Substitutions in a nanobody against a Bacillota HTH iclR-type domain protein

The target is an HTH iclR-type domain-containing protein from Bacillota, or possibly one domain of it.

Target sequence: MKLTPAKLRYLLTIAALEKTGDGIRCIDIAVQLGVSRASACRMLSAFAGEGILSQEPDRTVRLTEAGRRMAQGYEDRFGQLYPFFHETLELSPYDARECAMALCASLSQGSMTALCESLDMKAGLPGC

Starting nanobody, numbered sequentially along the chain: QVQLVESGGGLVQAGGSLRLSCAASGSISRFNVLGWYRQAPGKQREVVATSLISGSTKYADSVKGRFTISRDNDKNTVDLQMNNLKPEDTADYYCRALWVGVTEDPLDYWGQGTQVTVSS

Modelled complex:
Amino acid sequence: MKLTPAKLRYLLTIAALEKTGDGIRCIDIAVQLGVSRASACRMLSAFAGEGILSQEPDRTVRLTEAGRRMAQGYEDRFGQLYPFFHETLELSPYDARECAMALCASLSQGSMTALCESLDMKAGLPGC
Amino acid sequence: QVQLVESGGGLVQAGGSLRLSCAASGSISRFNVLGWYRQAPGKQREVVATSLISGSTKYADSVKGRFTISRDNDKNTVDLQMNNLKPEDTADYYCRALWVGVTEDPLDYWGQGTQVTVSS
């Protein structure tokens, strides 16, 4: 399954906030991403309709098991790709994140796996 | 801020084993990549093993089948079990914790290193 870059930003942000242990509300996402509360609420509702999130009784949201597996898959790939762009290609932190995000959102799972396996693990170190 | 401290290095004969331990001063559960890297004299630092947030692990071809990385999020440790050591494994070994967020600057922490020497 491929996500748009916007959806991927939301998914990764939700996964990061969930690790703090606090309940997640639309406002928390909106503040983190610098988007309107209305936009965040629409995206969270869409994720709930897709089975990625569940609504809790206190109006917070949390990742479903399927949503968490999806998020962890993208978190892994983001962590594998960012060092290549930042360290090997010497892109700025901003550009490296944008490149990693774009690839994570655009490539099929098979293409992403092939790419990540072809990247040498040594590429995770800057020219030291 | 998270500090990483490696331990367990030393001198060992070829064919022997060592277990390196990396202790973090804070939670490691958020980091996208926890890893062990090494640098032999006169060479570039290279990745040895990584533990990804999903629980997936990756290894350099030169150590596959001999080294095992493990993380303990409760104890905030990342260990590297090194078996069947060879002289070419001689290096300074470094622990790394990397977190890359969507909107924030990355957090990239390195330990001071621990020396491993494998004699023939």

All structures and binding effects described here are computed predictions, not measurements.

The first variant makes the substitution N32->L in the binder's CDR1. Per the model, this probably boosts affinity. The asparagine hydrogen-bonds to the backbone of target E75 and rests on G79. Leucine gives up the bond but lies against E75, F78 and G79, suggesting that nonpolar contact is worth more on this stretch of helix. This variant becomes the working design.

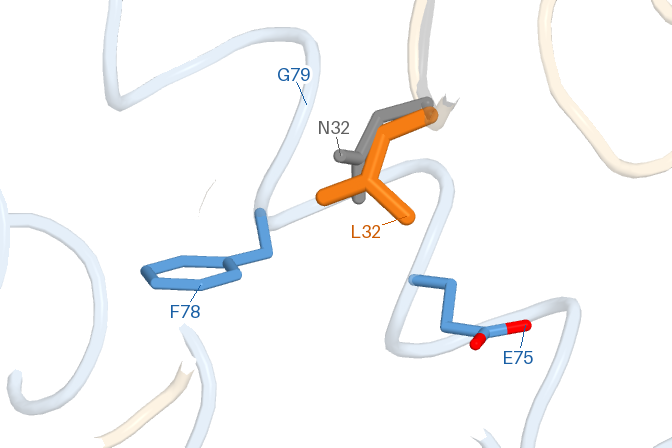
N32->L beside target E75, F78 and G79, with the old side chain gray, the new one orange and target residues blue. Here and below, any dashes link polar atoms that lie close in one sampled model; a bond that most other predictions lack is treated as absent in the text.

Bearing S54->T in CDR2, the binder is predicted to bind far less strongly. Binder S54 hydrogen-bonds to target D76 through both its backbone and its side chain, whereas the threonine variant cannot be placed reliably on the target. Threonine keeps the hydroxyl, so its extra methyl group may crowd a tight site. Serine stays.

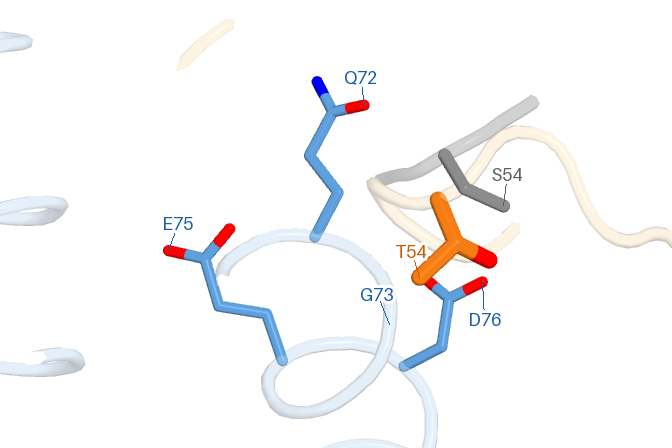
S54->T, laid onto the earlier design's pose, with target Q72, G73, E75 and D76.

The binder is next changed by V102->N and D108->Y in CDR3. The computed result is a large impairment of binding. Valine sits against target R9 and L12, with its backbone bonded to R97, while asparagine only grazes Q32. Tyrosine removes a negative charge near target E87 and contacts Y82, P83, H86 and E87, but binder V100 loses F78 and Y82. Losing the valine's nonpolar fit may outweigh anything tyrosine adds, though the effects cannot be separated. Neither substitution is kept.

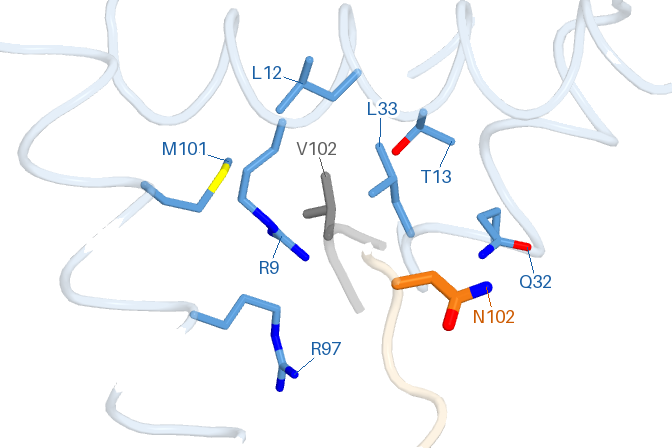
V102->N with target R9, L12, T13, Q32, L33, R97 and M101.

According to the model, L52->F in CDR2 probably lowers affinity sharply. Both side chains lie against target D76 and Q80, and the only loss is a distant contact between binder V100 and target R97. The contacts do not explain so large a drop. The working design retains leucine.

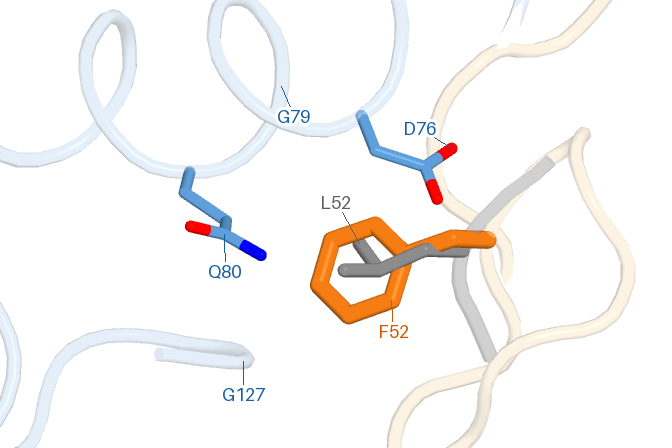
L52->F with target D76, G79, Q80 and G127.

With L52->Y and I53->V in CDR2, the binder is expected to bind more strongly. Tyrosine still rests on target D76 and Q80. Valine trades target K19 for Q72, keeping the contact with E75 and the backbone bond to D76. Binder S56 gains a hydrogen bond to D76, and W99 meets target A16. Since phenylalanine fares badly at 52, either tyrosine's hydroxyl suits these polar neighbors or the smaller valine helps the loop settle. Both substitutions enter the working design.

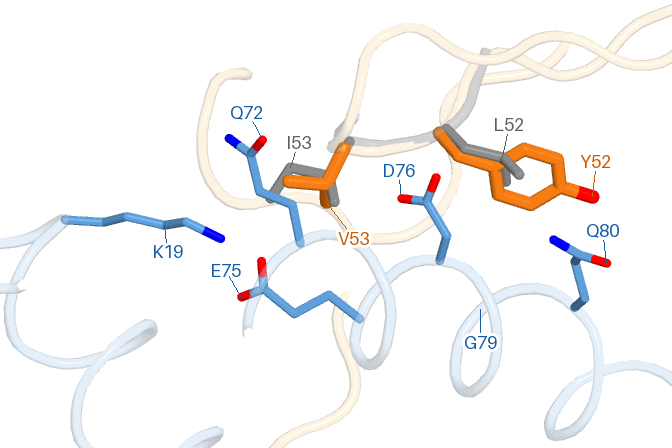
I53->V and L52->Y with target K19, Q72, E75, D76, G79 and Q80.

The next variant carries W99->Y and V100->Y in CDR3. The prediction is much weaker binding. Position 99 loses target A16, and position 100, which had touched F78, Y82 and R97, keeps only F78. The binder shifts, and its V53 and S56 lose their bonds to target D76. A ring may be too bulky at 100, although the change at 99 could also contribute. The pair is discarded.

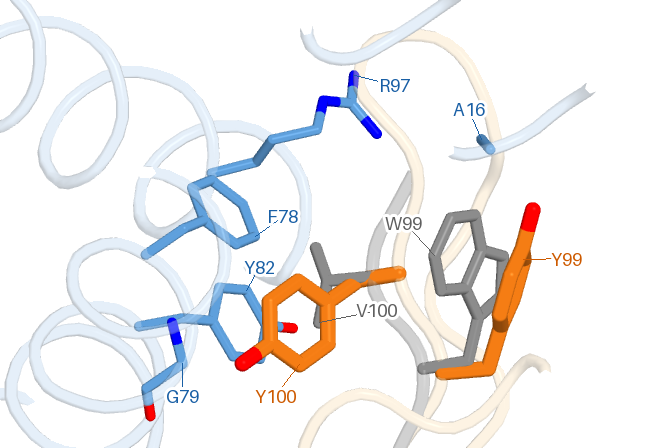
V100->Y and W99->Y with target A16, F78, G79, Y82 and R97.

Per the model, S56->F in CDR2 probably leaves affinity about where it was. Serine's hydrogen bond to target D76 disappears, and the ring only brushes D76 and Q80. That bond therefore seems dispensable. With no clear gain, S56 stays.

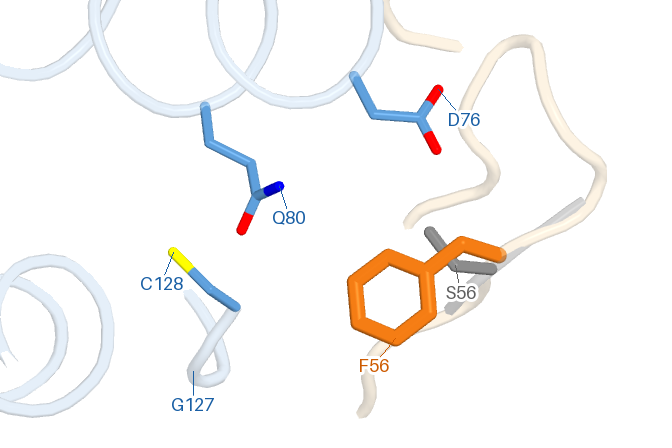
S56->F with target D76, Q80, G127 and C128.

Bearing V100->P and D105->E in CDR3, the binder is predicted to bind more strongly. Proline preserves valine's contacts with target F78 and Y82, and a backbone hydrogen bond to R97 replaces simple contact there. Binder V102 also picks up target M101. At 105, aspartate hardly reaches R97 and glutamate has no lasting partner. Proline may hold the loop in a useful shape, but it is not tested alone. Both substitutions join the working design.

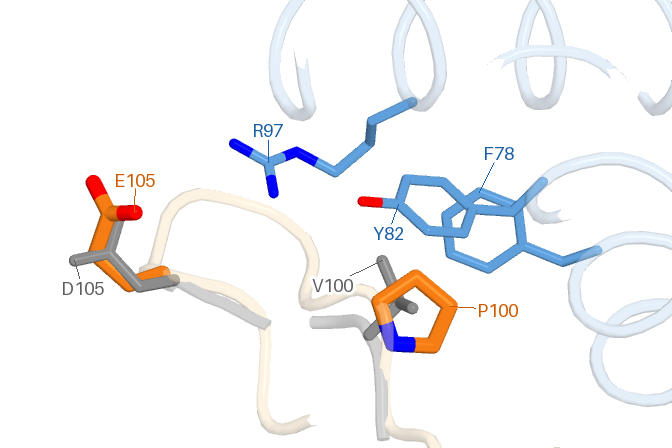
V100->P and D105->E with target F78, Y82 and R97.

The binder is changed by V102->Q and T103->Q in CDR3. What follows in the model is a severe impairment of binding. Valine's contacts with target R9, L12 and M101 vanish, as do threonine's contact with L33 and its bond to the Q32 backbone. The glutamines are left with backbone bonds to R97. Long polar side chains seem poor replacements for compact, branched ones against this leucine and methionine surface. Both are dropped.

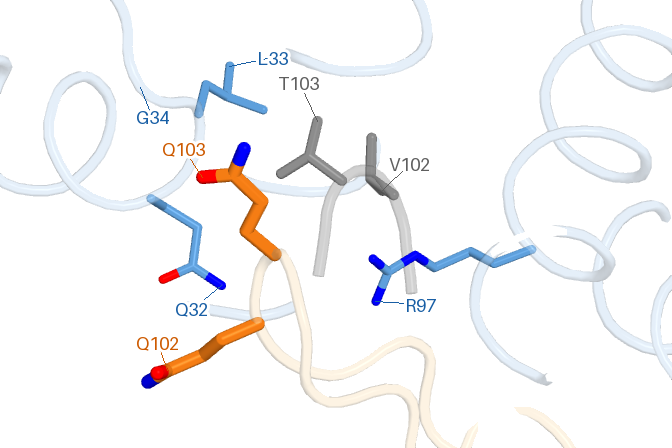
V102->Q and T103->Q, with the old binder laid onto the new pose, beside target Q32, L33, G34 and R97.

Together, Y52->W in CDR2 and T103->Q in CDR3 probably lower affinity greatly, by the model's estimate. Tyrosine had rested on target D76 and Q80, and threonine on L33 with a bond to Q32, but this variant has no dependable binding position to inspect. T103->Q also appears in the previous variant, so tryptophan cannot be singled out. The working design is unchanged.

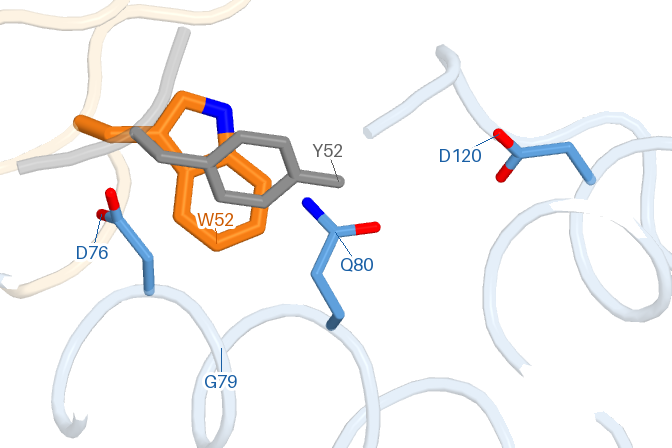
Y52->W with target D76, G79, Q80 and D120.

With Y52->Q alone, the binder is expected to bind with about the same strength. Glutamine keeps target D76 but not Q80. Binder V53 loses target Q72, S56 loses its bond to D76, and K58 loses a contact with D120. These contacts appear to be secondary, and position 52 seems not to need a ring. Tyrosine remains in the working design.

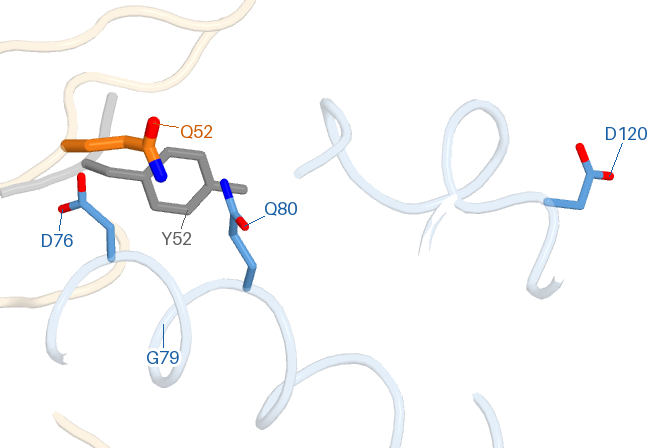
Y52->Q with target D76, G79, Q80 and D120.

Next come L32->Y in CDR1 and V102->I in CDR3. The computed net effect on binding is close to none. Tyrosine covers target E75 and F78 as leucine does. Isoleucine retains R9, L12 and the backbone bond to R97, though not M101, and binder W99 leaves target A16. Both replacements offer nonpolar surface, which may be why the pair is tolerated. Neither is adopted.

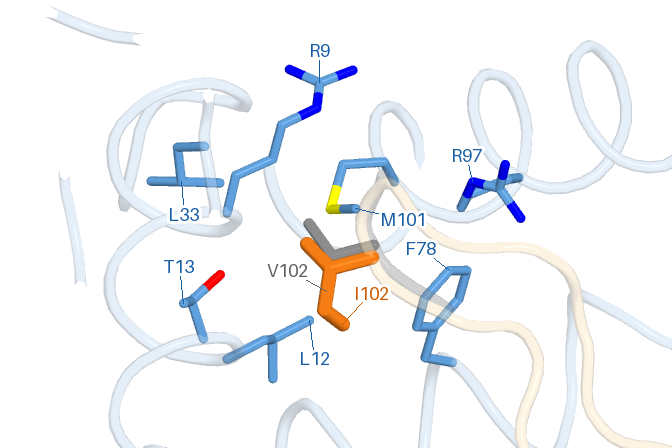
V102->I with target R9, L12, T13, L33, F78, R97 and M101.

Per the model, S29->Q in CDR1 with P106->E in CDR3 probably lowers affinity. Glutamine rests on target K19, which serine scarcely reaches. Glutamate exchanges proline's contact with target P93 for hydrogen bonds to Y82 and H86. However, binder V102 loses M101 and its backbone bond to R97. Removing proline may loosen the loop at a cost the new bonds cannot repay. The pair is set aside.

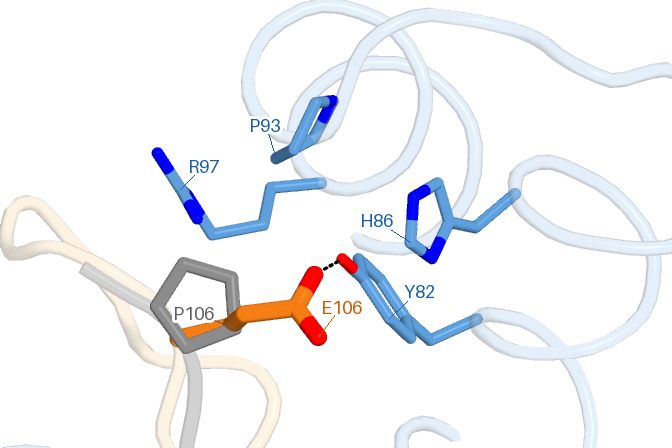
P106->E with target Y82, H86, P93 and R97.

Bearing S29->K in CDR1 and T103->P in CDR3, the binder is predicted to bind far less strongly. Lysine, like serine, only skims target K19, though it brings a like charge. Proline touches target T13 and Q32 but gives up threonine's hydrogen bond and its contact with L33. Nearby, binder P100 loses its bond to R97 and V102 loses R9. Proline may distort the loop here, but lysine's share is unknown. Neither is carried forward.

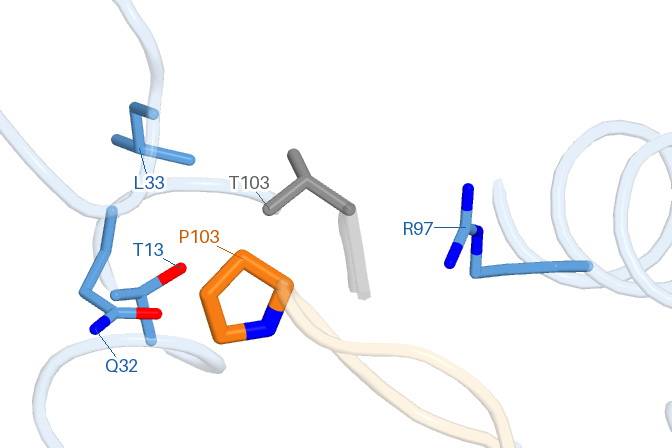
T103->P with target T13, Q32, L33 and R97.

The binder is changed by Y52->Q and V53->R in CDR2. The model expects binding to suffer heavily. Glutamine again keeps only target D76. Arginine touches K19 and forms a salt bridge with E75, but the backbone bonds from binder positions 53 and 54 to D76 are gone. Since Y52->Q alone changes little, arginine is the likely cause, apparently gaining its salt bridge by displacing the loop. The working design stands.

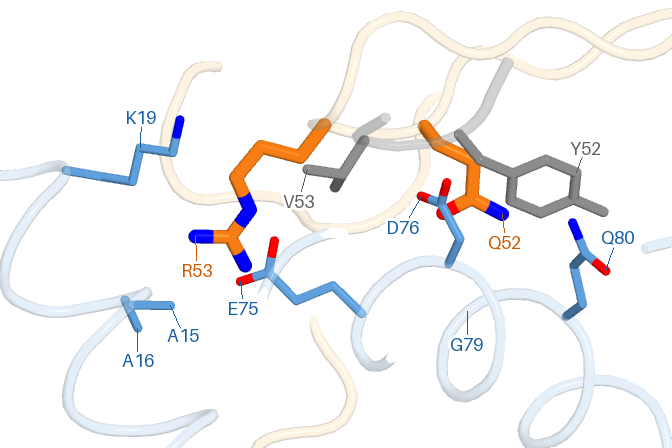
V53->R and Y52->Q with target A15, A16, K19, E75, D76, G79 and Q80.

In the model, restoring two starting residues with L32->N and Y52->L probably lowers affinity. Asparagine regains its bond to the backbone of target E75 but lacks leucine's contact with F78. Leucine at 52 still meets D76 and Q80, while binder S56, K58 and W99 lose contacts with target D76, D120 and A16, respectively. The result agrees with the earlier gain from N32->L, without isolating position 52. L32 and Y52 stay.

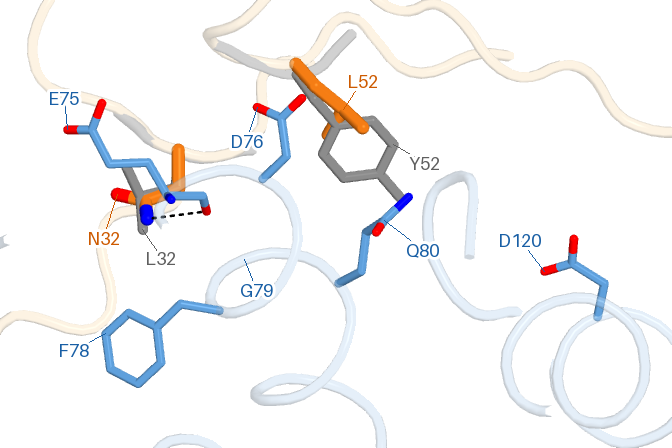
Y52->L and L32->N with target E75, D76, F78, G79, Q80 and D120.

With S56->V in CDR2 and P100->W in CDR3, the binder is expected to bind much less strongly. Valine cannot make serine's bond to target D76. Tryptophan reaches L12, F78, R97 and M101, but loses Y82 and the backbone bond to R97, and binder K58 parts from target D120. Because position 56 tolerates phenylalanine, bulk at 100 is the likelier problem. Both substitutions are discarded.

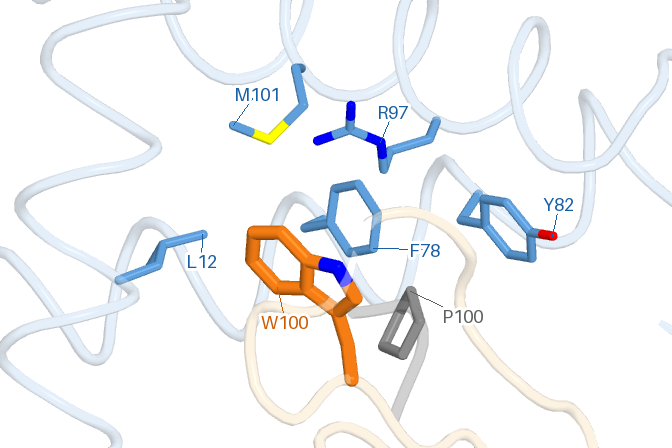
P100->W with target L12, F78, Y82, R97 and M101.

The binder is changed by K58->F in CDR2. Essentially no net effect on binding is predicted. Lysine's salt bridge with target D120 gives way to contact between the ring and target L125 and P126. The two interactions may be of similar worth, or both may matter little. K58 stays.

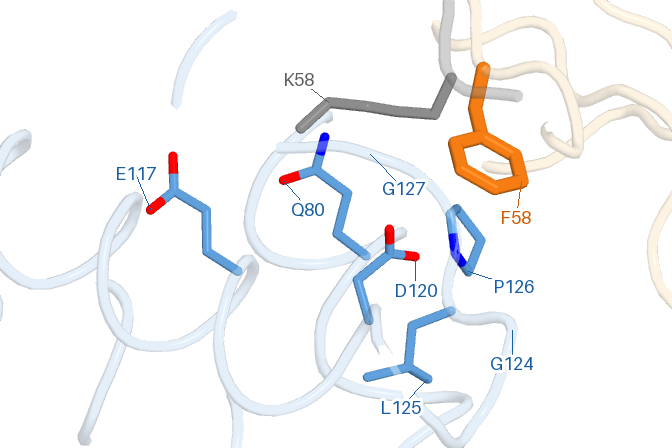
K58->F with target Q80, E117, D120, G124, L125, P126 and G127.

The best design overall carries N32->L, L52->Y, I53->V, V100->P and D105->E. It is predicted to bind far more strongly than the starting nanobody, and its interface is modelled with confidence.

Final sequence: QVQLVESGGGLVQAGGSLRLSCAASGSISRFLVLGWYRQAPGKQREVVATSYVSGSTKYADSVKGRFTISRDNDKNTVDLQMNNLKPEDTADYYCRALWPGVTEEPLDYWGQGTQVTVSS

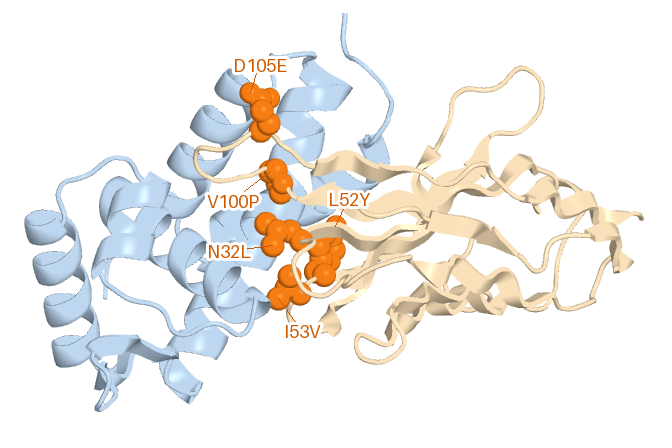
The final complex, with the target pale blue, the binder pale orange and side chains that differ from the start shown as orange spheres.

Against this target, the predictions favor a CDR2 whose backbone at positions 53 and 54 stays bonded to target D76, with a compact residue such as valine at 53 and serine at 54. Binder position 52 accommodates tyrosine or glutamine beside D76, while 56 and 58 appear more forgiving. In CDR1, position 32 does well with nonpolar surface, such as leucine's, against target E75 and F78.

In CDR3, the predictions favor proline at 100 against target F78 and Y82, valine or isoleucine at 102 against R9 and L12, threonine at 103 by Q32 and L33, and proline at 106 on P93, with backbone bonds to R97 intact. Most of these preferences are inferred from paired substitutions. Binder E104's bonds to target Q32 and R97, and binder R96's salt bridge with target E87, are present in both the starting and final designs but are untested.

The predictions argue against phenylalanine at 52, arginine at 53 and threonine at 54, and less directly against large rings at 100, polar amides at 102 and replacing T103. New side-chain contacts tend not to pay when they cost the backbone bonds to target D76 or R97.